A nanobody against a cyanobacterial glutamyl-tRNA reductase domain protein

The target is a cyanobacterial protein containing the dimerisation domain of glutamyl-tRNA reductase, an enzyme of tetrapyrrole biosynthesis. Its binding site is formed by helices and mixes hydrophobic, polar and charged side chains. The binder is a nanobody of 112 residues.

Target sequence: MDDLKAVVAQNQESRRRIAQEAEGLLEEESEAFDVWLRSLETVTTISCLRDKIETIREQELEKALSRLGSEFAEKHQEVIEALTRGIVNKILHDPMVQLRAQQDVEARRRCMQTLQMLFNLDVEELFS

Starting nanobody: EVQLVESGGGLVQAGGSLRLSCVASGITYGIDAMAWYRQPPGNERDWVATIIFDNTRYADSVKGRFTVSRDNAKNTLYLQMNSLEPEDTATYYCWDLIANIWGQGTLVTVSS

A model of the two together, with the target as the first chain:
């Protein structure tokens, strides 16, 4: 009787410890998963910003080339295109350096939300 | 224009090591969000590892054996592959998550 109760109690304590450890591991995985999801949100926002800017660059380039006429456009298209890419690259350089240097995930996330608002980005929700 | 070029593949014996490189050109935003995939002969492309800023994730089949890293100064992504197994035989591709572009791949063959 007492030996059986002792074995049962020891077994229950071991199961309780295992459950407690499993709860801790699940909590760590949930926090790591949330950090990962926020990183994916950052990727999505930057990709959306890049696509919007590239669309504008292409549209303005096409307008400029059309106004210049086909002979001038064919002769100088590469130089004009390089100008438009150079402008975009210089504007985006400092923001991207600052975002890369930001190690605080929450601060980076707030920056992404601000970018979405300021540039009217239609970012698809990854986490709904 | 963004381009990715993988290199470092080859023939290696089981238990050996290889280091793959993926050089990015034309990128103004850096290589902050990159992934490695592999396609075994006659199979679909499988995820291997992802690095986004300082966060890394690995497929269970390579965890502990493979390490992803990058050198932003050189715009180069690396995959260090240790303790290679014949099942690791595949064409390895890098993928830029932001630009949504793939490299052309580098073949890794692991012999018994």
């Amino acid at each position: 009787m007492d030996d059986l109760k002792a074995v049962v109690a020891q077994n229950q304590e071991s199961r309780r410890r295992i459950a407690q450890e499993a709860e801790g591991l699940l909590e760590e995985e949930s926090e790591a998963f949330d950090v990962w999801l926020r990183s994916l949100e950052t990727v999505t926002t930057i990709s959306c910003l890049r696509d919007k800017i590239e669309t504008i660059r292409e549209q303005e380039l096409e307008k400029a080339l059309s106004r210049l006429g086909s002979e001038f456009a064919e002769k100088h298209q590469e130089v004009i295109e390089a100008l438009t890419r150079g402008i975009v690259n210089k504007i985006l350089h400092d923001p991207m350096v600052q975002l890369r240097a930001q190690q605080d995930v929450e601060a980076r996330r707030r920056c992404m939300q601000t970018l979405q608002m300021l540039f009217n980005l239609d970012v698809e929700e990854l986490f709904s | 224009e963004v381009q990715l070029v993988e290199s470092g593949g080859g023939l290696v014996q089981a238990g050996g090591s290889l280091r793959l490189s993926c050089v990015a050109s034309g990128i103004t935003y850096g290589i902050d969000a990159m992934a490695w995939y592999r396609q075994p002969p006659g199979n679909e492309r499988d995820w291997v590892a992802t690095i986004i800023f300082d966060n890394t994730r690995y497929a269970d089949s390579v965890k502990g054996r493979f390490t992803v890293s990058r050198d932003n100064a050189k715009n180069t992504l690396y995959l260090q592959m240790n303790s290679l197994e014949p099942e690791d035989t595949a064409t390895y591709y890098c993928w830029d998550l932001i630009a949504n572009i793939w490299g052309q791949g580098t073949l890794v063959t692991v012999s018994s």

Residues are numbered sequentially along each chain, not by an antibody scheme. All structures and outcomes here are model predictions, and experiments might show otherwise. Each variant is made from the best design so far, called the parent, and compared with it.

The first swap is R57H in CDR2, where the binder's arginine lies against target Trp36. Carrying it, the binder is predicted to interact far more weakly than the parent. No reliable pose emerges. Histidine, shorter and mostly neutral, may be a poor substitute for a long cation beside an indole ring.

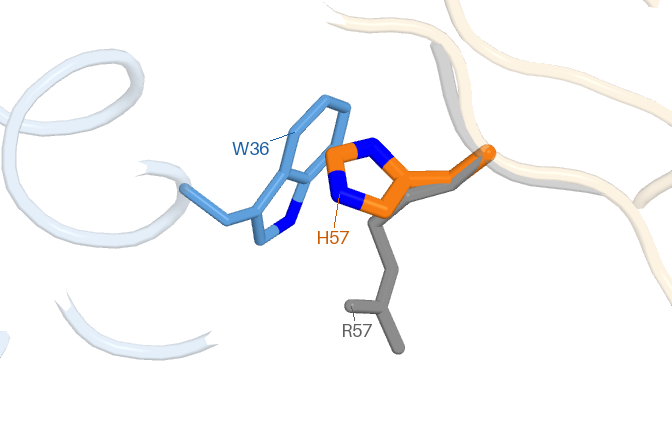
R57H beside target Trp36, with the variant laid onto the earlier pose, the old side chain gray, the new one orange and the target's residues blue. Each close-up shows one of several predicted models, with close polar atoms joined by dashes; only those that persist from model to model count as bonds in the text.

F53Y and N55Q come together in CDR2. Binder Phe53 touches target Thr42, Arg100 and Arg108, while binder Asn55 rests on target Trp36 and hydrogen-bonds to Ser39. As a result of the pair, predicted affinity is gained, and this variant becomes the parent. Tyr53 keeps the same partners, and Gln55 gives up the hydrogen bond but reaches target Val35. Binder Thr28 also gains a hydrogen bond to target Asn89. This comparison cannot credit either swap alone.

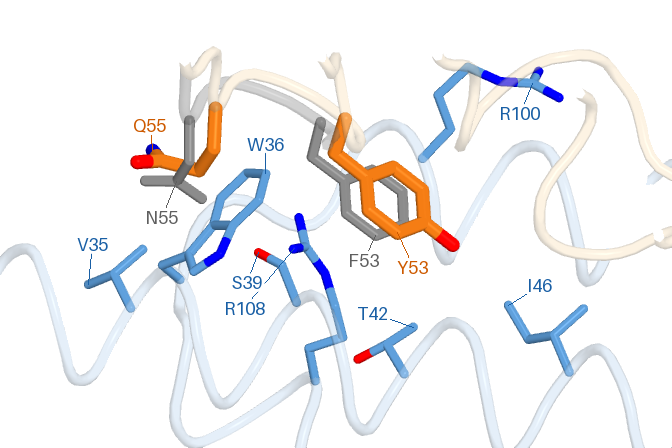
F53Y and N55Q among target Val35, Trp36, Ser39, Thr42, Arg100 and Arg108.

Y29L replaces a CDR1 tyrosine that lies against target Arg50, Leu92 and Met96. With it, the modelled binder appears to bind less tightly. Leucine touches the same residues, but neighbouring Thr28 loses all contact with target Asn89, so the cost may lie in how the loop settles.

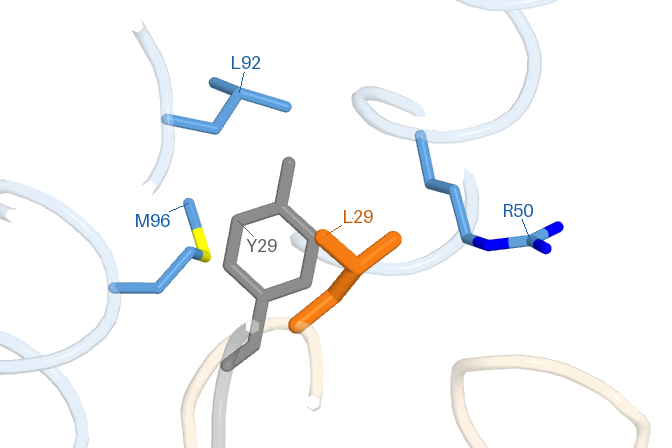
Y29L with target Arg50, Leu92 and Met96, the old binder laid onto the new pose.

N100K changes a CDR3 asparagine that has no steady contact with the target. Carrying the lysine, the binder forms a stronger predicted interaction, and the swap is kept. Lys100 only grazes target Ser47 and Asp51, so the likely benefit is a positive charge near the aspartate.

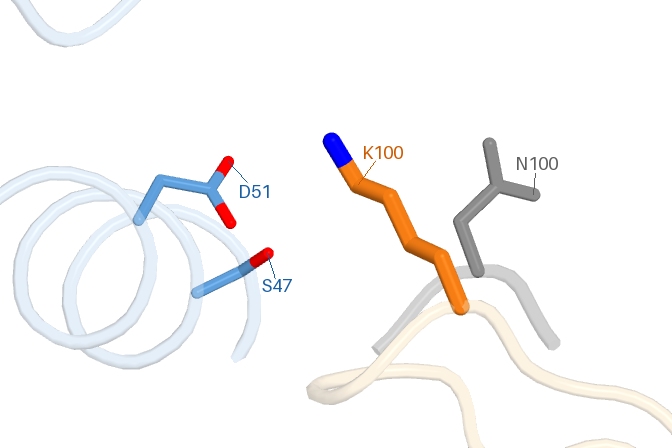
N100K near target Ser47 and Asp51.

I52V and I98V shorten two isoleucines. Binder Ile52 sits among target Trp36, Ser39, Leu40 and Val43, while binder Ile98 touches target Ile46, Ser47 and Arg50 and bonds to Ser47 through its backbone. As a result of these swaps, computed affinity is lost. Val98 keeps its contacts, whereas Val52 no longer reaches Leu40. That points toward position 52, without isolating it.

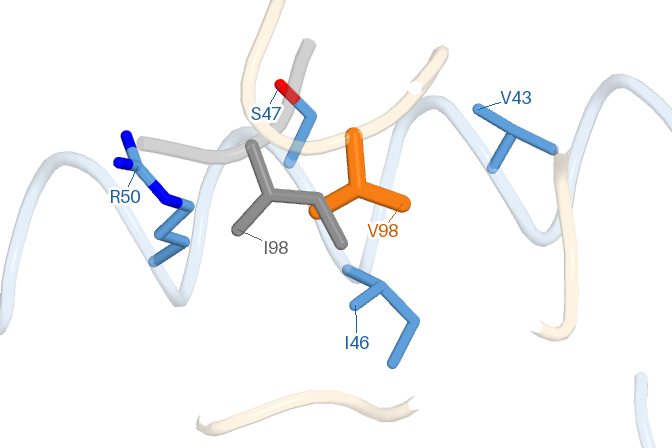
I98V with target Val43, Ile46, Ser47 and Arg50.

I52F puts an aromatic ring in the same spot between target Trp36, Ser39, Leu40 and Val43. With it, the binder is predicted to bind far less tightly, and no dependable pose is found. The space probably suits a branched aliphatic group and cannot take the ring.

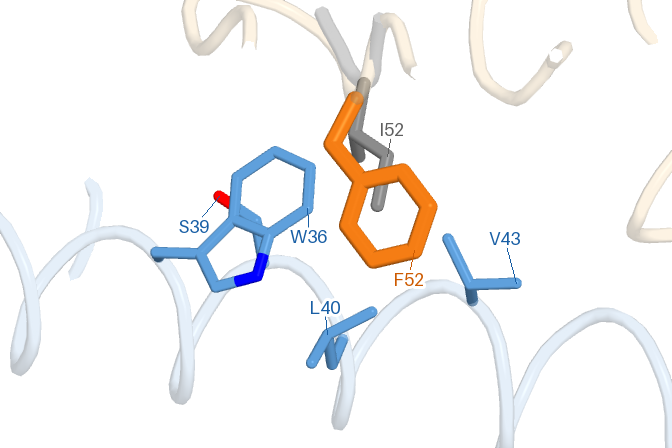
I52F with target Trp36, Ser39, Leu40 and Val43, the variant laid onto the earlier pose.

Y29A removes a ring that, in the present parent, touches target Arg50 and Met96 and hydrogen-bonds to Arg50. Carrying alanine, the binder roughly matches the parent in predicted strength, and the parent stays. Arg50 is released, but the Met96 contact and a backbone hydrogen bond to target Arg100 survive, suggesting that the ring is dispensable.

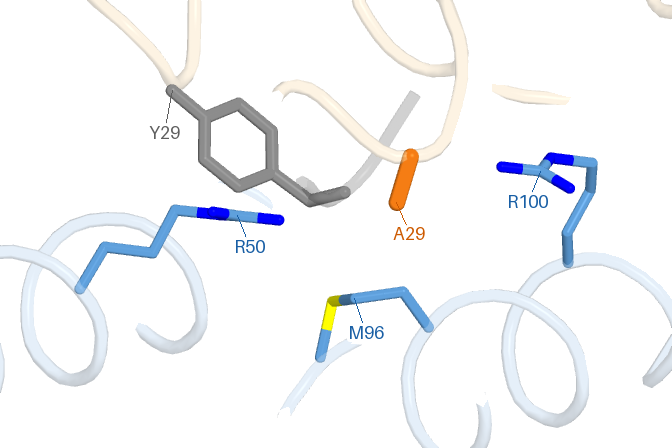
Y29A with target Arg50, Met96 and Arg100.

D32E lengthens the CDR1 acid that forms a salt bridge with target Arg100. As a result, predicted affinity is neither gained nor lost, and aspartate is retained. Glutamate makes the same bridge, so in this parent the charge seems to matter more than the reach.

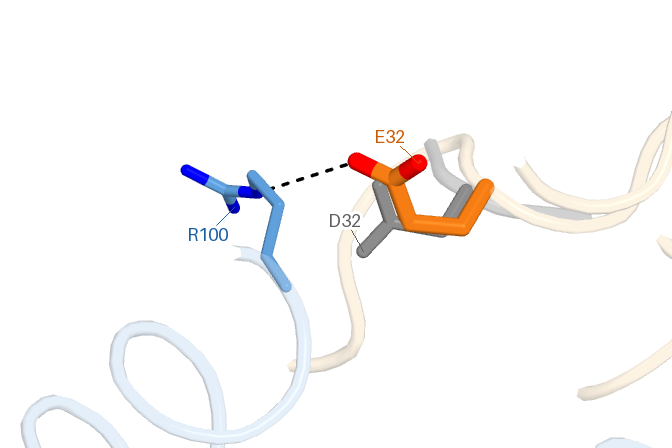
D32E beside target Arg100.

Y53L replaces the binder ring that lies against target Thr42, Arg100 and Arg108. With leucine, binding appears far weaker in the model. The Arg100 contact disappears, as does the backbone bond from binder Ile98 to target Ser47. A broad aromatic face probably suits the flanking arginines better than an aliphatic group does.

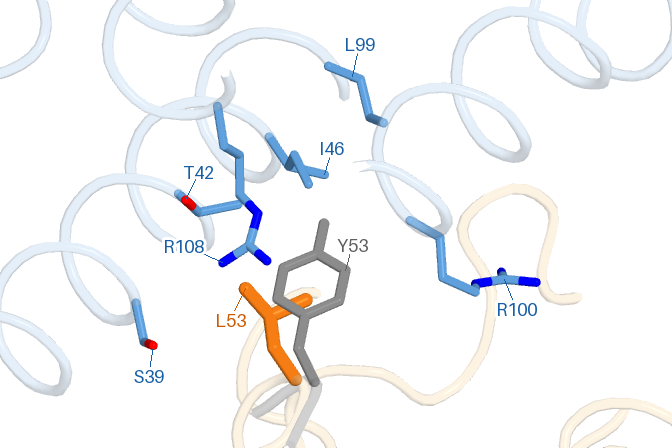
Y53L with target Thr42, Arg100 and Arg108.

Y29D puts an acid where the binder's tyrosine meets target Arg50 and Met96. Carrying it, the binder is predicted to interact about as strongly as the parent, which is kept. Asp29 forms a salt bridge with Arg50 and retains the backbone bond to target Arg100. As with alanine, binder Thr28 loses its hydrogen bond to target Asn89, so that loss alone cannot explain the leucine result.

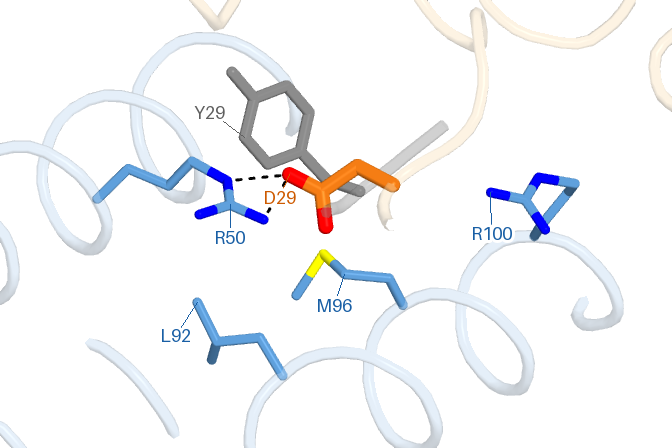
Y29D with target Arg50, Leu92, Met96 and Arg100.

G30R and Y53K add two positive charges. Binder Gly30 only brushes target Arg100, while Tyr53 lies against that arginine, Thr42 and Arg108. As a result of the pair, much predicted affinity is lost, and no credible pose remains. Repulsion from the target's arginines is plausible, as is loss of the ring, but the swaps cannot be separated.

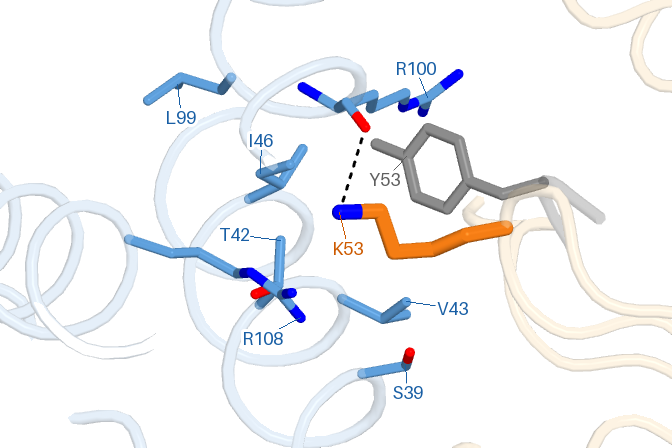
Y53K with target Thr42, Arg100 and Arg108.

D32Q and R57H alter the binder's salt-bridge partner for target Arg100 and its arginine on target Trp36. With both, the binder is expected to bind far less tightly. Gln32 still touches Arg100 but cannot pair charges with it, and His57 touches target Leu25 and Trp36. Since R57H alone already fared badly, the cost of the neutral glutamine is unknown.

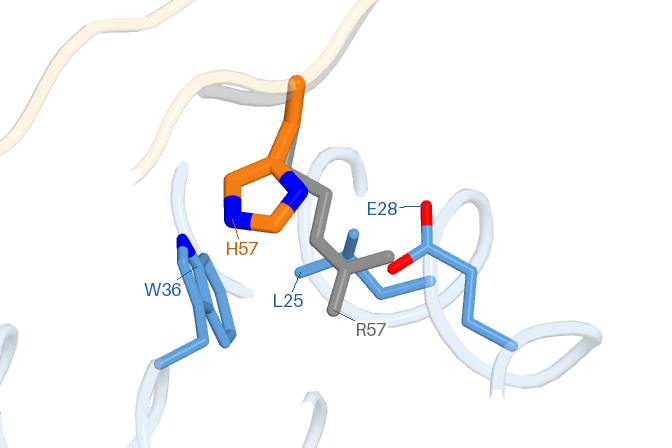
R57H with target Leu25, Glu28 and Trp36, the old binder laid onto the new pose.

A99V enlarges a CDR3 alanine that rests on target Arg50. Carrying valine, the binder forms a stronger computed interaction and becomes the parent. Val99 may cover more of the arginine's aliphatic stem. CDR1 contacts change too, and may contribute: binder Gly26 replaces Thr28 in bonding to target Asn89, and binder Tyr29 trades packing on target Arg50 for His93.

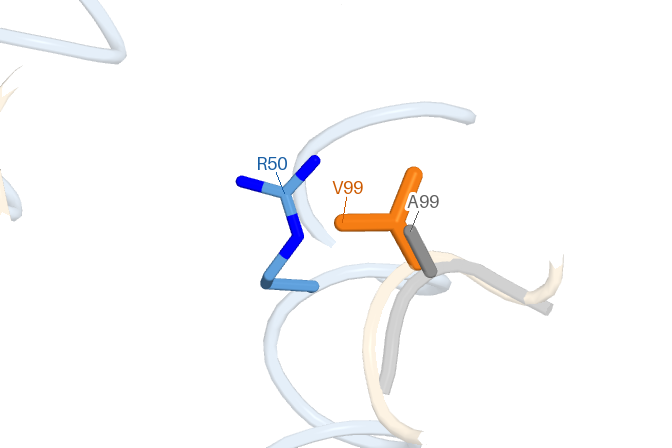
A99V beside target Arg50.

Y53S strips away the binder ring between target Thr42, Arg100 and Arg108. As a result, predicted affinity falls steeply. Serine hydrogen-bonds to Arg108, but the packing is gone, along with the salt bridge from binder Asp32 to target Arg100. The ring may help hold that arginine in place, which a hydroxyl alone could not do.

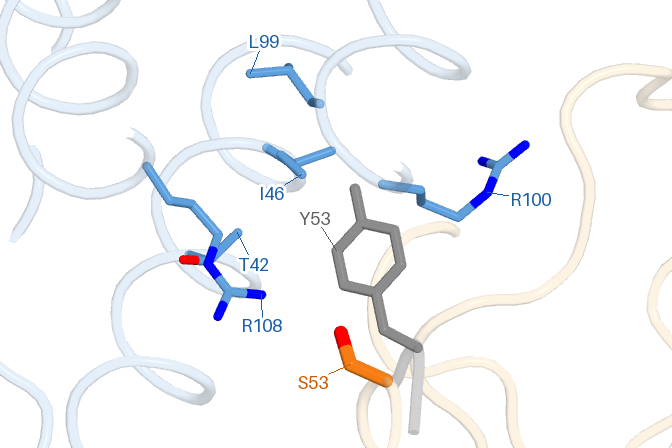
Y53S with target Thr42, Arg100 and Arg108.

D32E is tried on the Val99 parent, where binder Asp32 still pairs with target Arg100. With it, the modelled binder appears to bind less tightly. The bridge persists, but backbone bonds from binder Gly26 to target Asn89 and from binder Tyr29 to target Arg100 are lost. The extra methylene, tolerated earlier, may disturb CDR1 as it now sits.

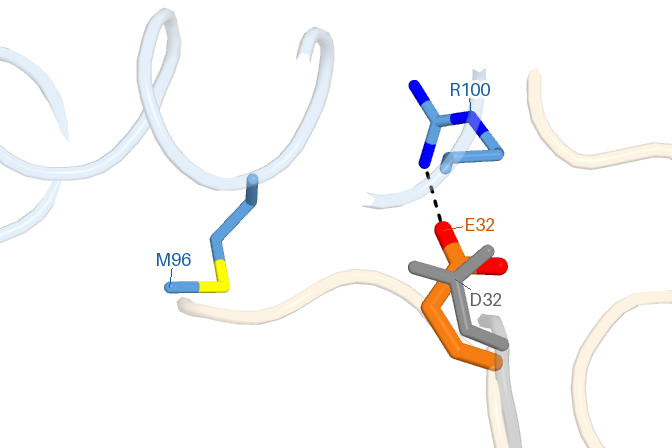
D32E with target Met96 and Arg100.

D32Y and I98L change the same acid and the binder isoleucine that touches target Ile46 and Arg50 and bonds to Ser47. Carrying both, the binder has a far weaker predicted interaction. Tyr32 touches Ile46 and Arg100 without a salt bridge, and Leu98 keeps only Ile46. Either loss could be responsible.

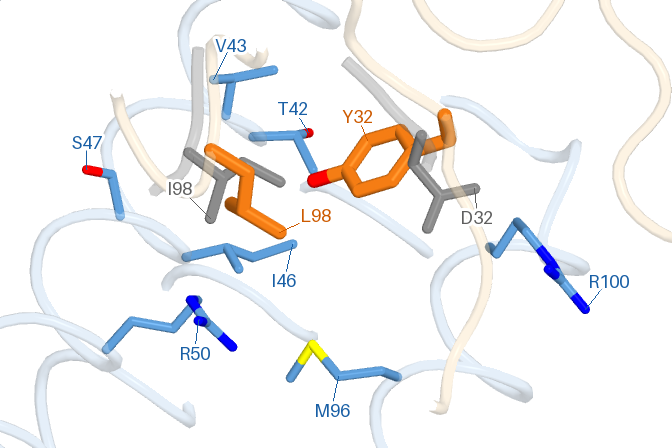
D32Y and I98L with target Ile46, Ser47, Arg50 and Arg100.

I52P places proline at the binder position that meets target Trp36, Ser39, Leu40 and Val43. As a result, computed affinity drops sharply. The pose shifts, and Pro52 touches only Ser39. Proline likely both underfills the hydrophobic patch and constrains the CDR2 backbone.

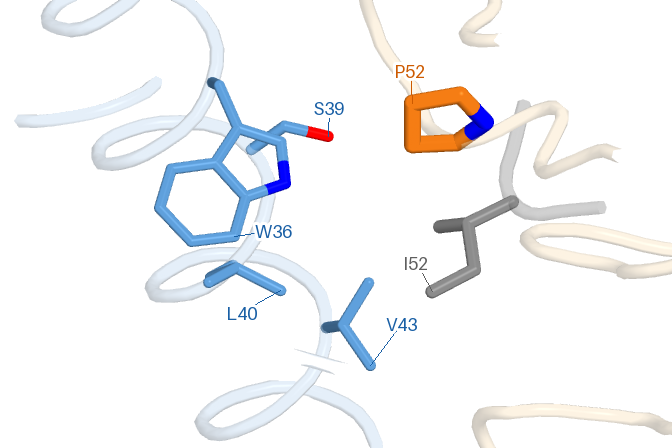
I52P with target Trp36, Ser39, Leu40 and Val43.

Q55N restores the original residue where the binder's glutamine touches target Val35 and Trp36. With it, the binder is predicted to bind about as tightly, and the parent stays. Asn55 trades Val35 for the hydrogen bond to target Ser39, while binder Lys100 loses a salt bridge to target Asp51. The tie suggests that F53Y supplied the earlier paired gain, although the background has since changed.

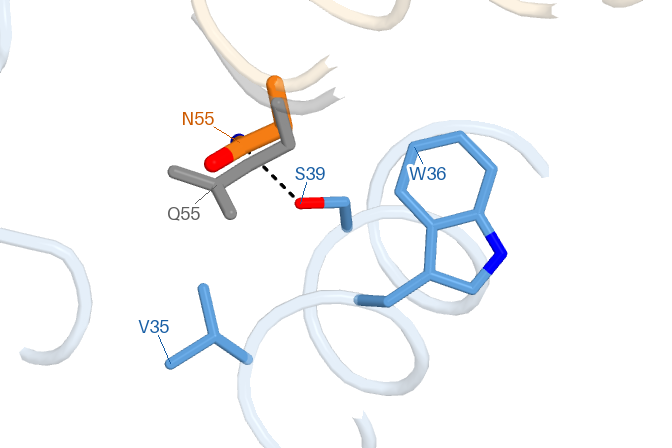
Q55N with target Val35, Trp36 and Ser39.

L97W enlarges a CDR3 leucine that rests on target Val43. Carrying tryptophan, the binder is predicted to interact far more weakly. Trp97 only skims Val43 and Ser47, and binder Ile52 loses target Leu40. The indole is probably too bulky to settle against this helix.

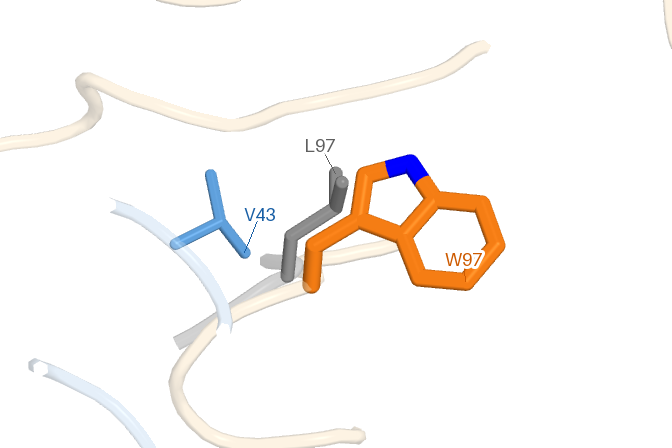
L97W beside target Val43.

The best design overall carries F53Y, N55Q, A99V and N100K. Its interface is modelled with confidence, and its predicted binding is far better than that of the starting nanobody.

Final nanobody: EVQLVESGGGLVQAGGSLRLSCVASGITYGIDAMAWYRQPPGNERDWVATIIYDQTRYADSVKGRFTVSRDNAKNTLYLQMNSLEPEDTATYYCWDLIVKIWGQGTLVTVSS

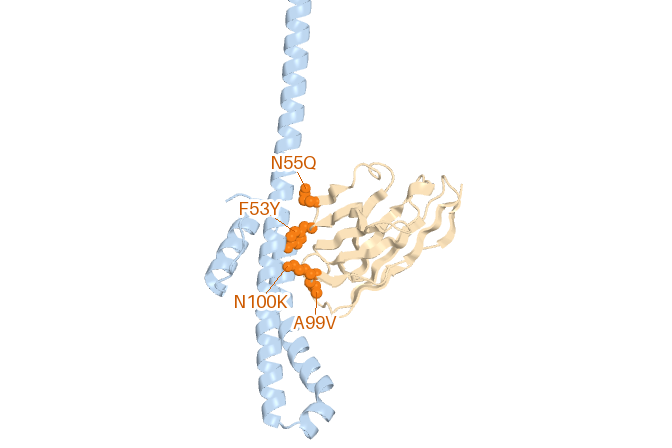
The whole final complex, with the target pale blue, the binder pale orange and the side chains that differ from the start as orange spheres.

The predictions favor a binder that covers the target's Trp36, Leu40 and Val43 with closely fitted side chains: isoleucine at 52, leucine at 97 and arginine at 57. They favor an aromatic ring at 53, probably tyrosine, against target Arg100 and Arg108, with aspartate at 32 pairing with Arg100. In CDR3 they favor keeping Ile98 with its backbone bond to target Ser47, valine at 99 on target Arg50, and lysine at 100 near target Asp51. Binder position 55 accepts either amide, and position 29 accepts tyrosine, alanine or aspartate, though leucine fares worse. The changes to avoid are large rings at 52 or 97, proline at 52, histidine at 57, loss of the ring at 53 and, probably, added positive charge facing the target's arginines.